The target is a SAV-6107-like HEPN domain-containing protein from a Micrococcales bacterium. Its binding site spans several helices and the loops beside them, where leucines and alanines form a nonpolar surface bordered by arginines.

Target sequence: MTAITLAARDVLRPPGVPGTALELIDRARHGLREAVDTADQDDRYVLAHLSALRSAAAVLAVRGRPTRRGSGRLNVWVVLPKIAPELGEWAAYFAAGAARRQAIEAGRSGVVSTRDADDLVRAATDFLDVVSTELGVLPIR

Starting design, a 63-residue minibinder: MSKEKEKEYEELEKKLKESRNYLINEKGYSEEKADYVVFQHRLLYAAGILPANFEVGKGSFIQ

The structures and binding effects described here come from computational prediction, and none has been measured.

At the start, the binder leans mainly on its second helix. Phe39 lies against target Leu60, Gly64 and Pro66, Leu43 against target Leu60, Ala61 and Leu74, and Leu44 against target Thr20 and Leu24. Gln40 hydrogen bonds to target Thr20, and the Ala47 backbone to target Arg54.

## Mutant 1: positions 48, 49 and 59

Changing glycine 48 to glutamate, isoleucine 49 to valine and glycine 59 to isoleucine gives a mutant that scores above the start. In the loop after the second helix, Gly48 only grazed target Arg54. Glu48 hydrogen bonds to that arginine through its backbone, rests on target Leu50 and forms a salt bridge with target Arg101, despite the like charge of target Glu105 nearby. Val49 keeps the contact with target Arg27 and adds Arg54, while Ile59 makes no lasting contact. Glu48 is the likeliest contributor, although it is not tested alone. All three substitutions are carried forward.

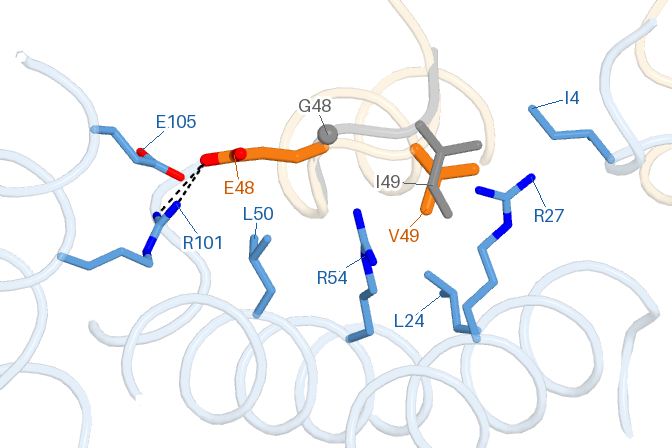
Glycine 48 to glutamate and isoleucine 49 to valine near target Arg27, Arg54 and Arg101, with old side chains gray, new ones orange and target residues blue. The close-ups each come from a single predicted structure, whose polar contacts are dashed; the text goes by what most predictions agree on, which may be fewer bonds.

## Mutant 2: positions 39 and 48

Phenylalanine 39 to leucine, with glutamate 48 to aspartate, scores far below the best design so far. No reliable binding arrangement is predicted. Leucine may cover less of target Gly64, Pro66 and Leu74 than the ring did, and aspartate, one methylene shorter than glutamate, may fall short of target Arg101.

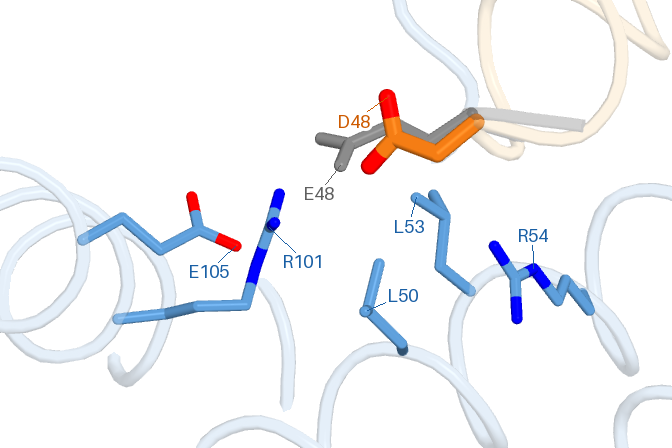
Glutamate 48 to aspartate, in an overlay with target Leu50, Arg54 and Arg101.

## Mutant 3: positions 35 and 39

With aspartate 35 to glutamine and phenylalanine 39 to leucine, the binder scores far below the best design so far. Both original residues touched target Pro66, and the mutant cannot be placed with confidence. Leu39 is common to this failure and the previous one, which suggests that the aromatic ring matters.

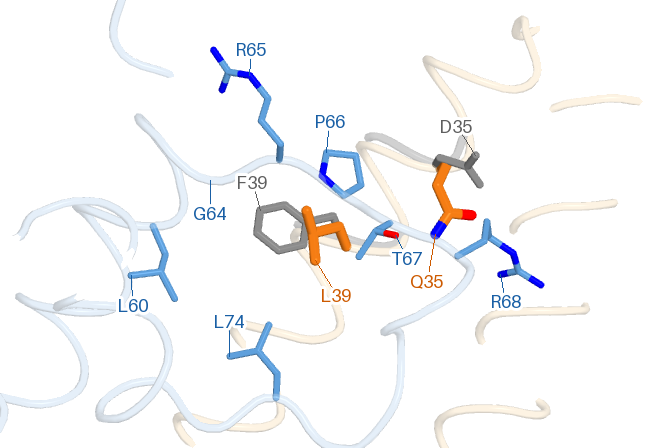
Aspartate 35 to glutamine and phenylalanine 39 to leucine, overlaid beside target Gly64, Pro66 and Leu74.

## Mutant 4: positions 47, 48 and 61

This mutant combines alanine 47 to methionine, glutamate 48 to aspartate and phenylalanine 61 to tyrosine, and scores far below the best design so far. Met47 reaches target Leu24, Leu53 and Ala57, but the binder shifts. Asp48 lacks the salt bridge, and Tyr61 leaves target Thr20 and Glu23, where Phe61 lay. Extra nonpolar contact evidently need not make up for losses elsewhere.

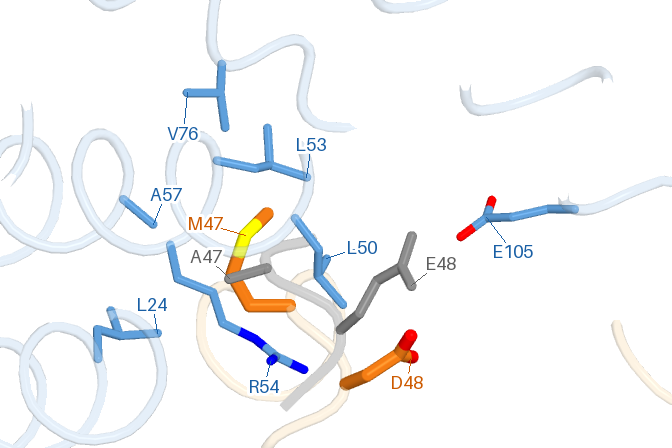
Alanine 47 to methionine and glutamate 48 to aspartate, with target Leu24, Leu53, Arg54 and Ala57.

## Mutant 5: positions 42 and 49

Arginine 42 to serine, paired with valine 49 to glutamate, scores far below the best design so far. Ser42 loses the hydrogen bond to the backbone of target Ser71. Glutamate might seem suited to target Arg27 and Arg54, the valine's neighbors, yet the binder docks differently and Glu49 meets target Arg73 instead.

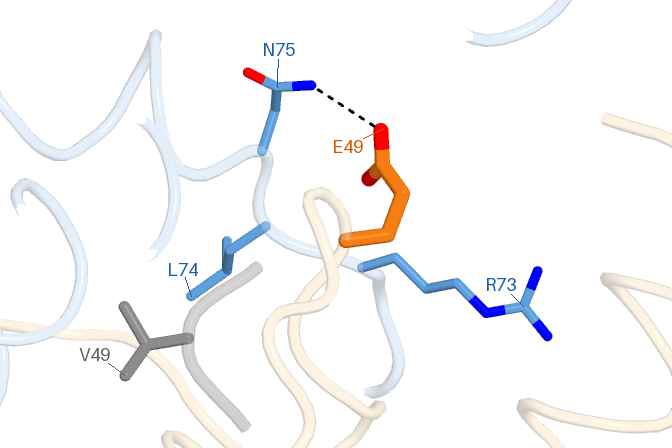
Valine 49 to glutamate, overlaid beside target Arg73, Leu74 and Asn75.

## Mutant 6: positions 40, 48 and 61

Together, glutamine 40 to methionine, glutamate 48 to leucine and phenylalanine 61 to tryptophan score far below the best design so far. The binder adopts another orientation, with Met40 on target Leu60, Leu48 on target Leu24 and Arg27, and Trp61 disengaged. The lost polar links to target Thr20 and Arg101 may have helped to align it, since such links demand particular partners.

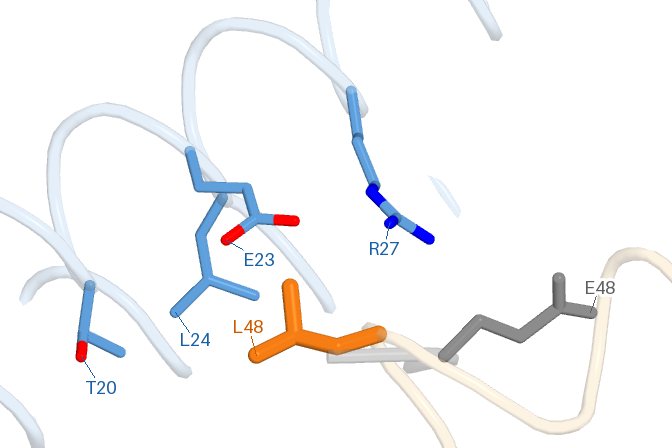
Glutamate 48 to leucine, in an overlay with target Leu24 and Arg27.

## Mutant 7: positions 13 and 47

The mutant carrying glutamate 13 to alanine and alanine 47 to lysine scores far below the best design so far. It yields no dependable model of the complex. Glu13, on the first helix, only skimmed the target, whereas Ala47 sat against target Arg54. A long, positive lysine there could bring both crowding and repulsion.

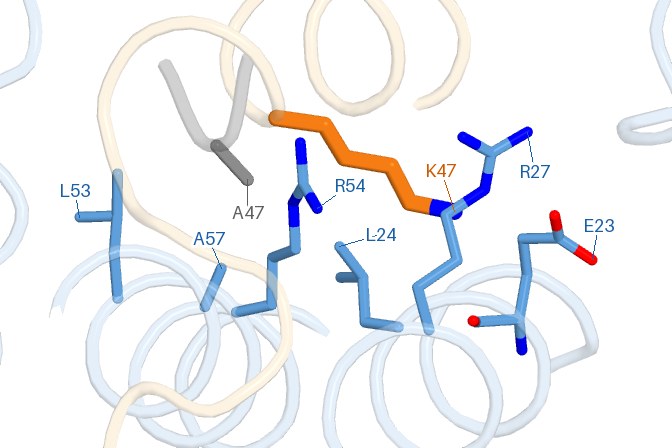
Alanine 47 to lysine, overlaid among target Leu24, Arg27 and Arg54.

## Mutant 8: positions 20, 36 and 43

Arginine 20 to tyrosine, tyrosine 36 to phenylalanine and leucine 43 to phenylalanine jointly score far below the best design so far. Tyr20 removes a positive charge near target Arg68, Phe36 meets target Pro18, and Phe43 keeps the leucine's partners. However, Asp35 parts from target Pro66 and Phe39 from target Leu74, perhaps because the bulkier Phe43 disturbs the fit of the helix.

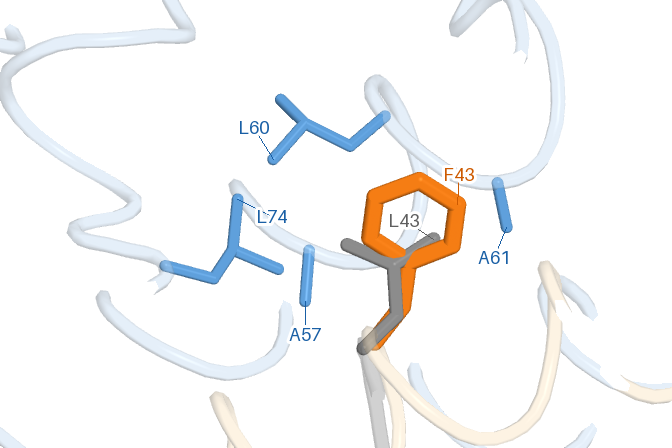
Leucine 43 to phenylalanine, with target Leu60, Ala61 and Leu74.

## Mutant 9: positions 41 and 52

Histidine 41 to leucine, with alanine 52 to proline, scores above the best design so far. Neither position holds the target before or after, so direct contacts do not explain the gain. Leucine may stabilize the second helix, and proline may stiffen the following loop. Elsewhere, Arg20 is no longer near the like charge of target Arg68, and Arg42 stops resting against target Ser71. Both substitutions are kept.

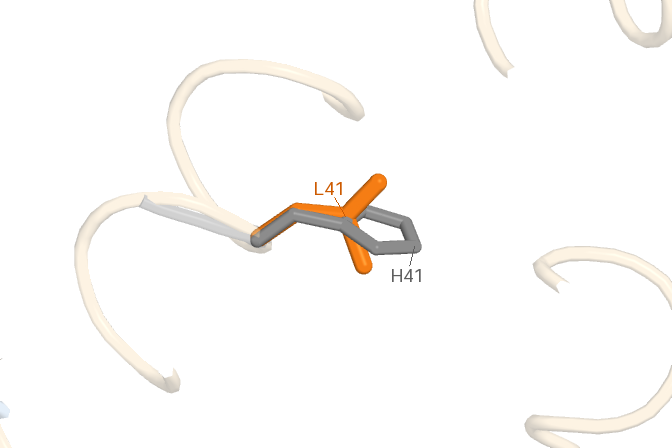
Histidine 41 to leucine, with no target residue near enough to draw.

## Mutant 10: positions 47 and 49

After changing alanine 47 to leucine and valine 49 to leucine, the design scores far below the best so far. Leu47 reaches target Leu53 and Ala57, but the binder shifts, and residues 47 and 48 lose their backbone hydrogen bonds to target Arg54. Leu44 also leaves target Leu24. As with methionine, bulk at position 47 appears to displace the helix end.

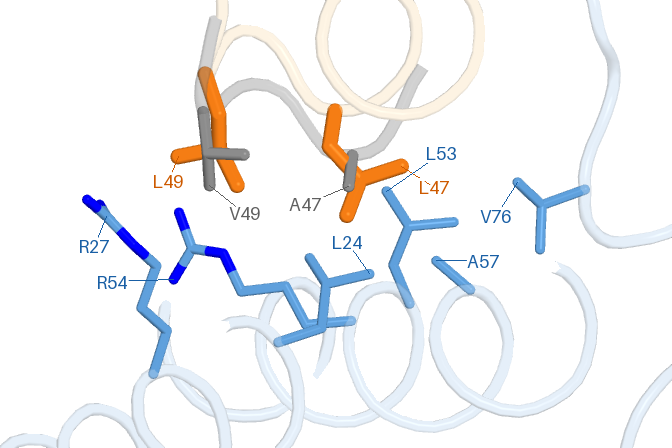
Alanine 47 to leucine and valine 49 to leucine, with target Arg27, Leu53, Arg54 and Ala57.

## Mutant 11: positions 36 and 49

Tyrosine 36 to aspartate, with valine 49 to leucine, scores about level with the best design so far and is not adopted. Asp36 gives up a hydrogen bond to the backbone of target Ala61, while Leu49 still touches target Arg27 and Arg54. This tolerance points to Leu47 as the main problem in the previous mutant.

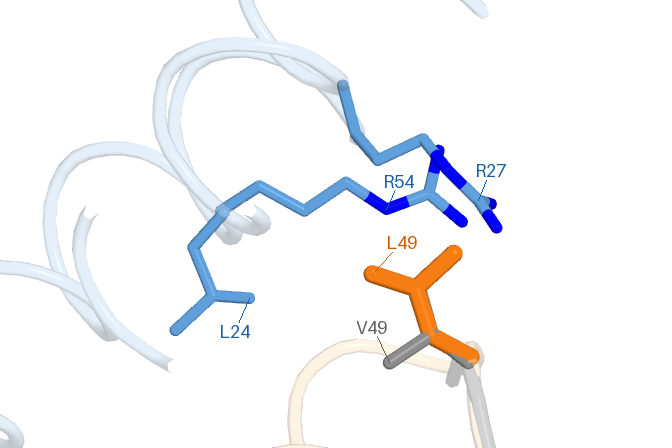
Valine 49 to leucine, with target Leu24, Arg27 and Arg54.

## Mutant 12: positions 20, 43 and 49

Combining arginine 20 to glutamate, leucine 43 to lysine and valine 49 to phenylalanine gives a mutant that scores far below the best design so far. Its placement on the target is uncertain. Burying lysine's charge against target Leu60, Ala61 and Leu74 would probably be costly, though the larger Phe49 may also interfere.

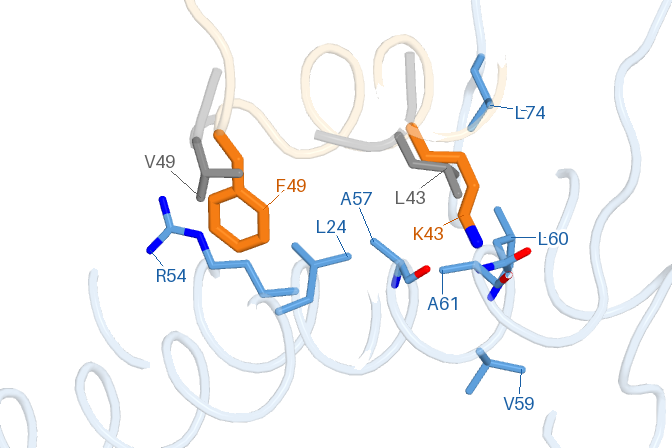
Leucine 43 to lysine and valine 49 to phenylalanine, overlaid near target Arg54, Leu60 and Leu74.

## Mutant 13: positions 43 and 61

Leucine 43 to phenylalanine and phenylalanine 61 to leucine together score far below the best design so far. Phe43 again keeps the same partners, but Leu61 abandons target Gly19, Thr20 and Glu23. Either crowding at 43 or the missing flat ring at 61 could be responsible.

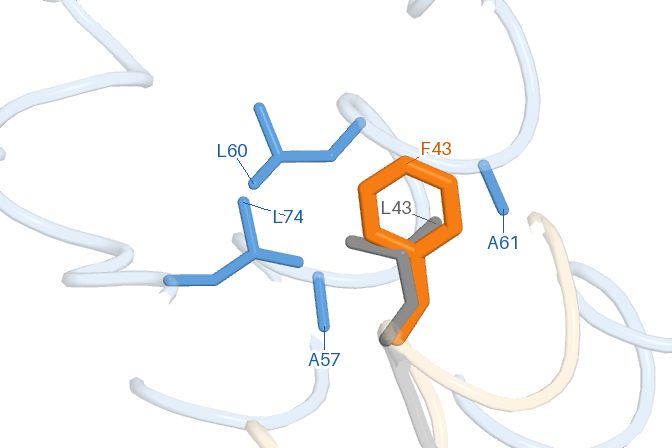
Leucine 43 to phenylalanine, beside target Ala57, Leu60, Ala61 and Leu74.

## Mutant 14: positions 11 and 12

With glutamate 11 to lysine and leucine 12 to phenylalanine, the binder scores above the best design so far. Both positions lie on the first helix, and neither engages the target before or after. Nearby Tyr9 gains a hydrogen bond to the backbone of target Arg73, so the pair may act by adjusting how this helix sits. Both are carried forward.

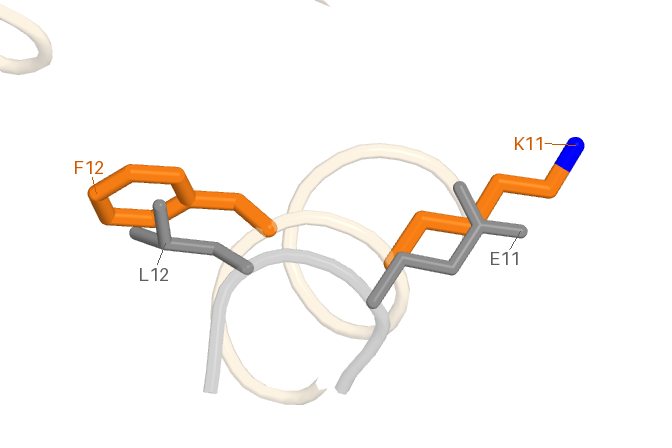
Glutamate 11 to lysine and leucine 12 to phenylalanine, with no target residue close enough to show.

## Mutant 15: positions 36 and 61

Tyrosine 36 to isoleucine, alongside phenylalanine 61 to glutamate, scores far below the best design so far. Position 36 stays marginal, but Glu61 leaves the ring's site, the binder shifts, and Tyr9 no longer rests on target Gly72. A carboxylate is probably a poor replacement for a ring beside the acidic target Glu23.

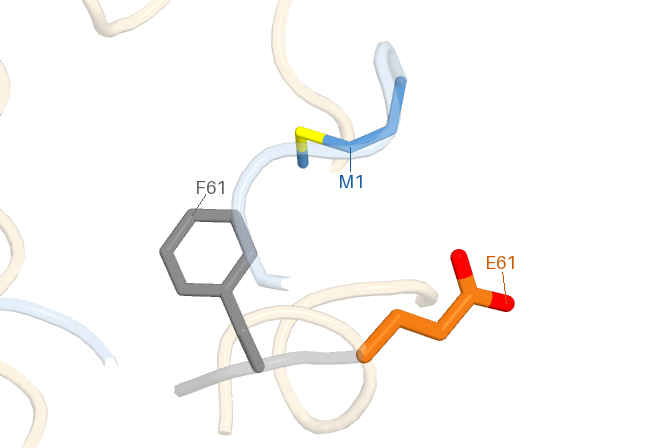
Phenylalanine 61 to glutamate, in an overlay with target Met1.

## Mutant 16: positions 35 and 36

The pairing of aspartate 35 to leucine with tyrosine 36 to methionine scores about the same as the best design so far. Both new side chains settle against target Pro66, previously only brushed, and Glu31 gains a salt bridge with target Arg68. Added contact at this edge seems to count for little, and neither substitution is kept.

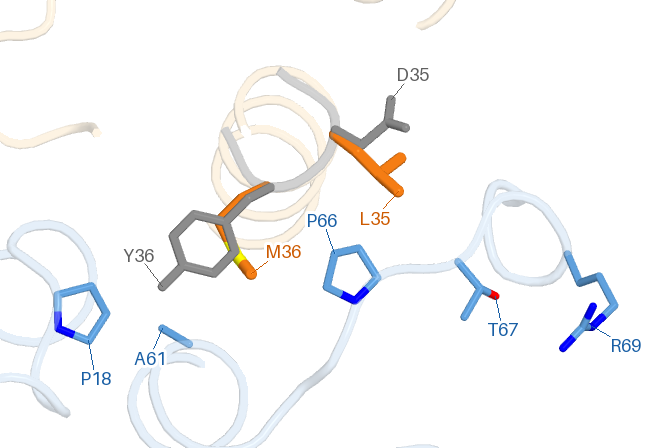
Aspartate 35 to leucine and tyrosine 36 to methionine, with target Pro18, Ala61 and Pro66.

## Mutant 17: positions 43, 47 and 61

A mutant bearing leucine 43 to lysine, alanine 47 to tryptophan and phenylalanine 61 to arginine scores far below the best design so far. No convincing complex emerges. Charges replace two nonpolar contacts, and a very large residue replaces the alanine beside target Arg54, so any of the three could be disruptive.

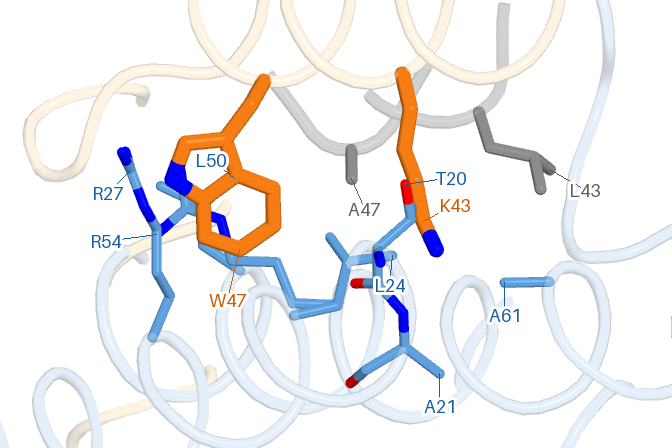
Leucine 43 to lysine and alanine 47 to tryptophan, overlaid near target Leu24, Arg54 and Ala61.

## Mutant 18: positions 33, 40 and 44

Lysine 33 to leucine, glutamine 40 to methionine and leucine 44 to isoleucine together score below the best design so far. Position 33 stays off the interface. Met40 touches target Thr20 and Ala61 but lacks glutamine's hydrogen bond, Ile44 loses target Leu24, and the binder shifts. Isoleucine branches closer to the backbone than leucine and may fit this surface less well.

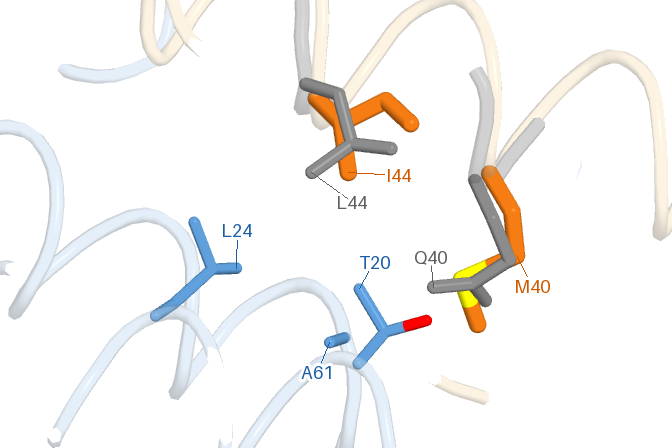
Glutamine 40 to methionine and leucine 44 to isoleucine, with target Thr20, Leu24 and Ala61.

## Mutant 19: positions 44 and 47

Leucine 44 to methionine, with alanine 47 to glycine, scores below the best design so far. Met44 trades target Leu24 for Glu23. Gly47 keeps the backbone hydrogen bond to target Arg54 but has no methyl group to rest against it, and its flexibility may loosen the helix end, where Ala46 loses contact with target Leu74.

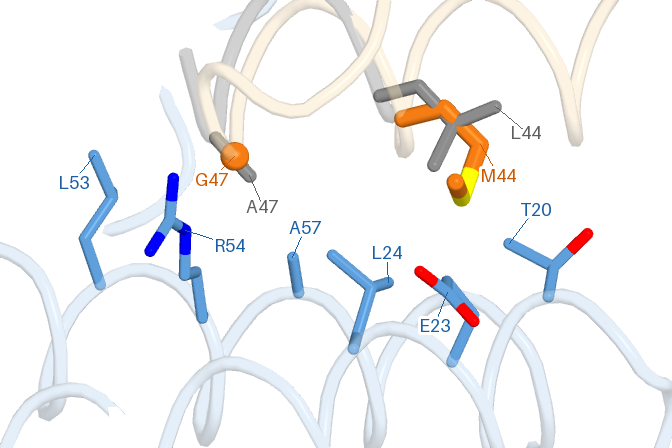
Leucine 44 to methionine and alanine 47 to glycine, with target Glu23, Leu24 and Arg54.

## What the target favors

The best design overall is mutant 14, which includes the substitutions of mutants 1 and 9. It scores far above the start, and its interface is predicted with confidence.

Final sequence: MSKEKEKEYEKFEKKLKESRNYLINEKGYSEEKADYVVFQLRLLYAAEVLPPNFEVGKISFIQ

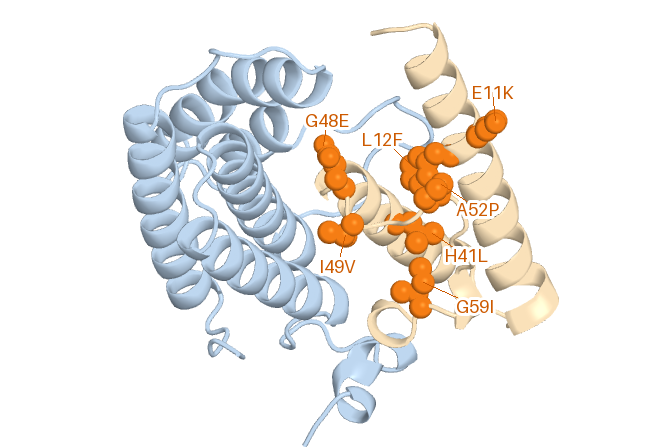
The final complex, with the target pale blue, the binder pale orange and side chains that differ from the start as orange spheres.

Because substitutions always come in groups, the preferences at single positions are inferences. The predictions favor a closely fitted nonpolar helix face: an aromatic ring at 39 against the target loop from Gly64 to Pro66, leucine at 43 on target Leu60, Ala61 and Leu74, leucine at 44 on target Thr20 and Leu24, and a small alanine at 47 beside target Arg54.

Around this core, they favor Gln40 hydrogen bonding to target Thr20, Glu48 reaching target Arg101, and Tyr9 bonding to the backbone of target Gly72 and Arg73. Valine or leucine suits position 49, and phenylalanine at 61 covers target Gly19, Thr20 and Glu23. Substitutions away from the interface can also help, whereas added contact at 35 and 36 brings no clear gain.

The predictions disfavor charge or extra bulk at 43, large residues at 47, a shorter or nonpolar side chain at 48, and replacement of the phenylalanine at 39 or 61.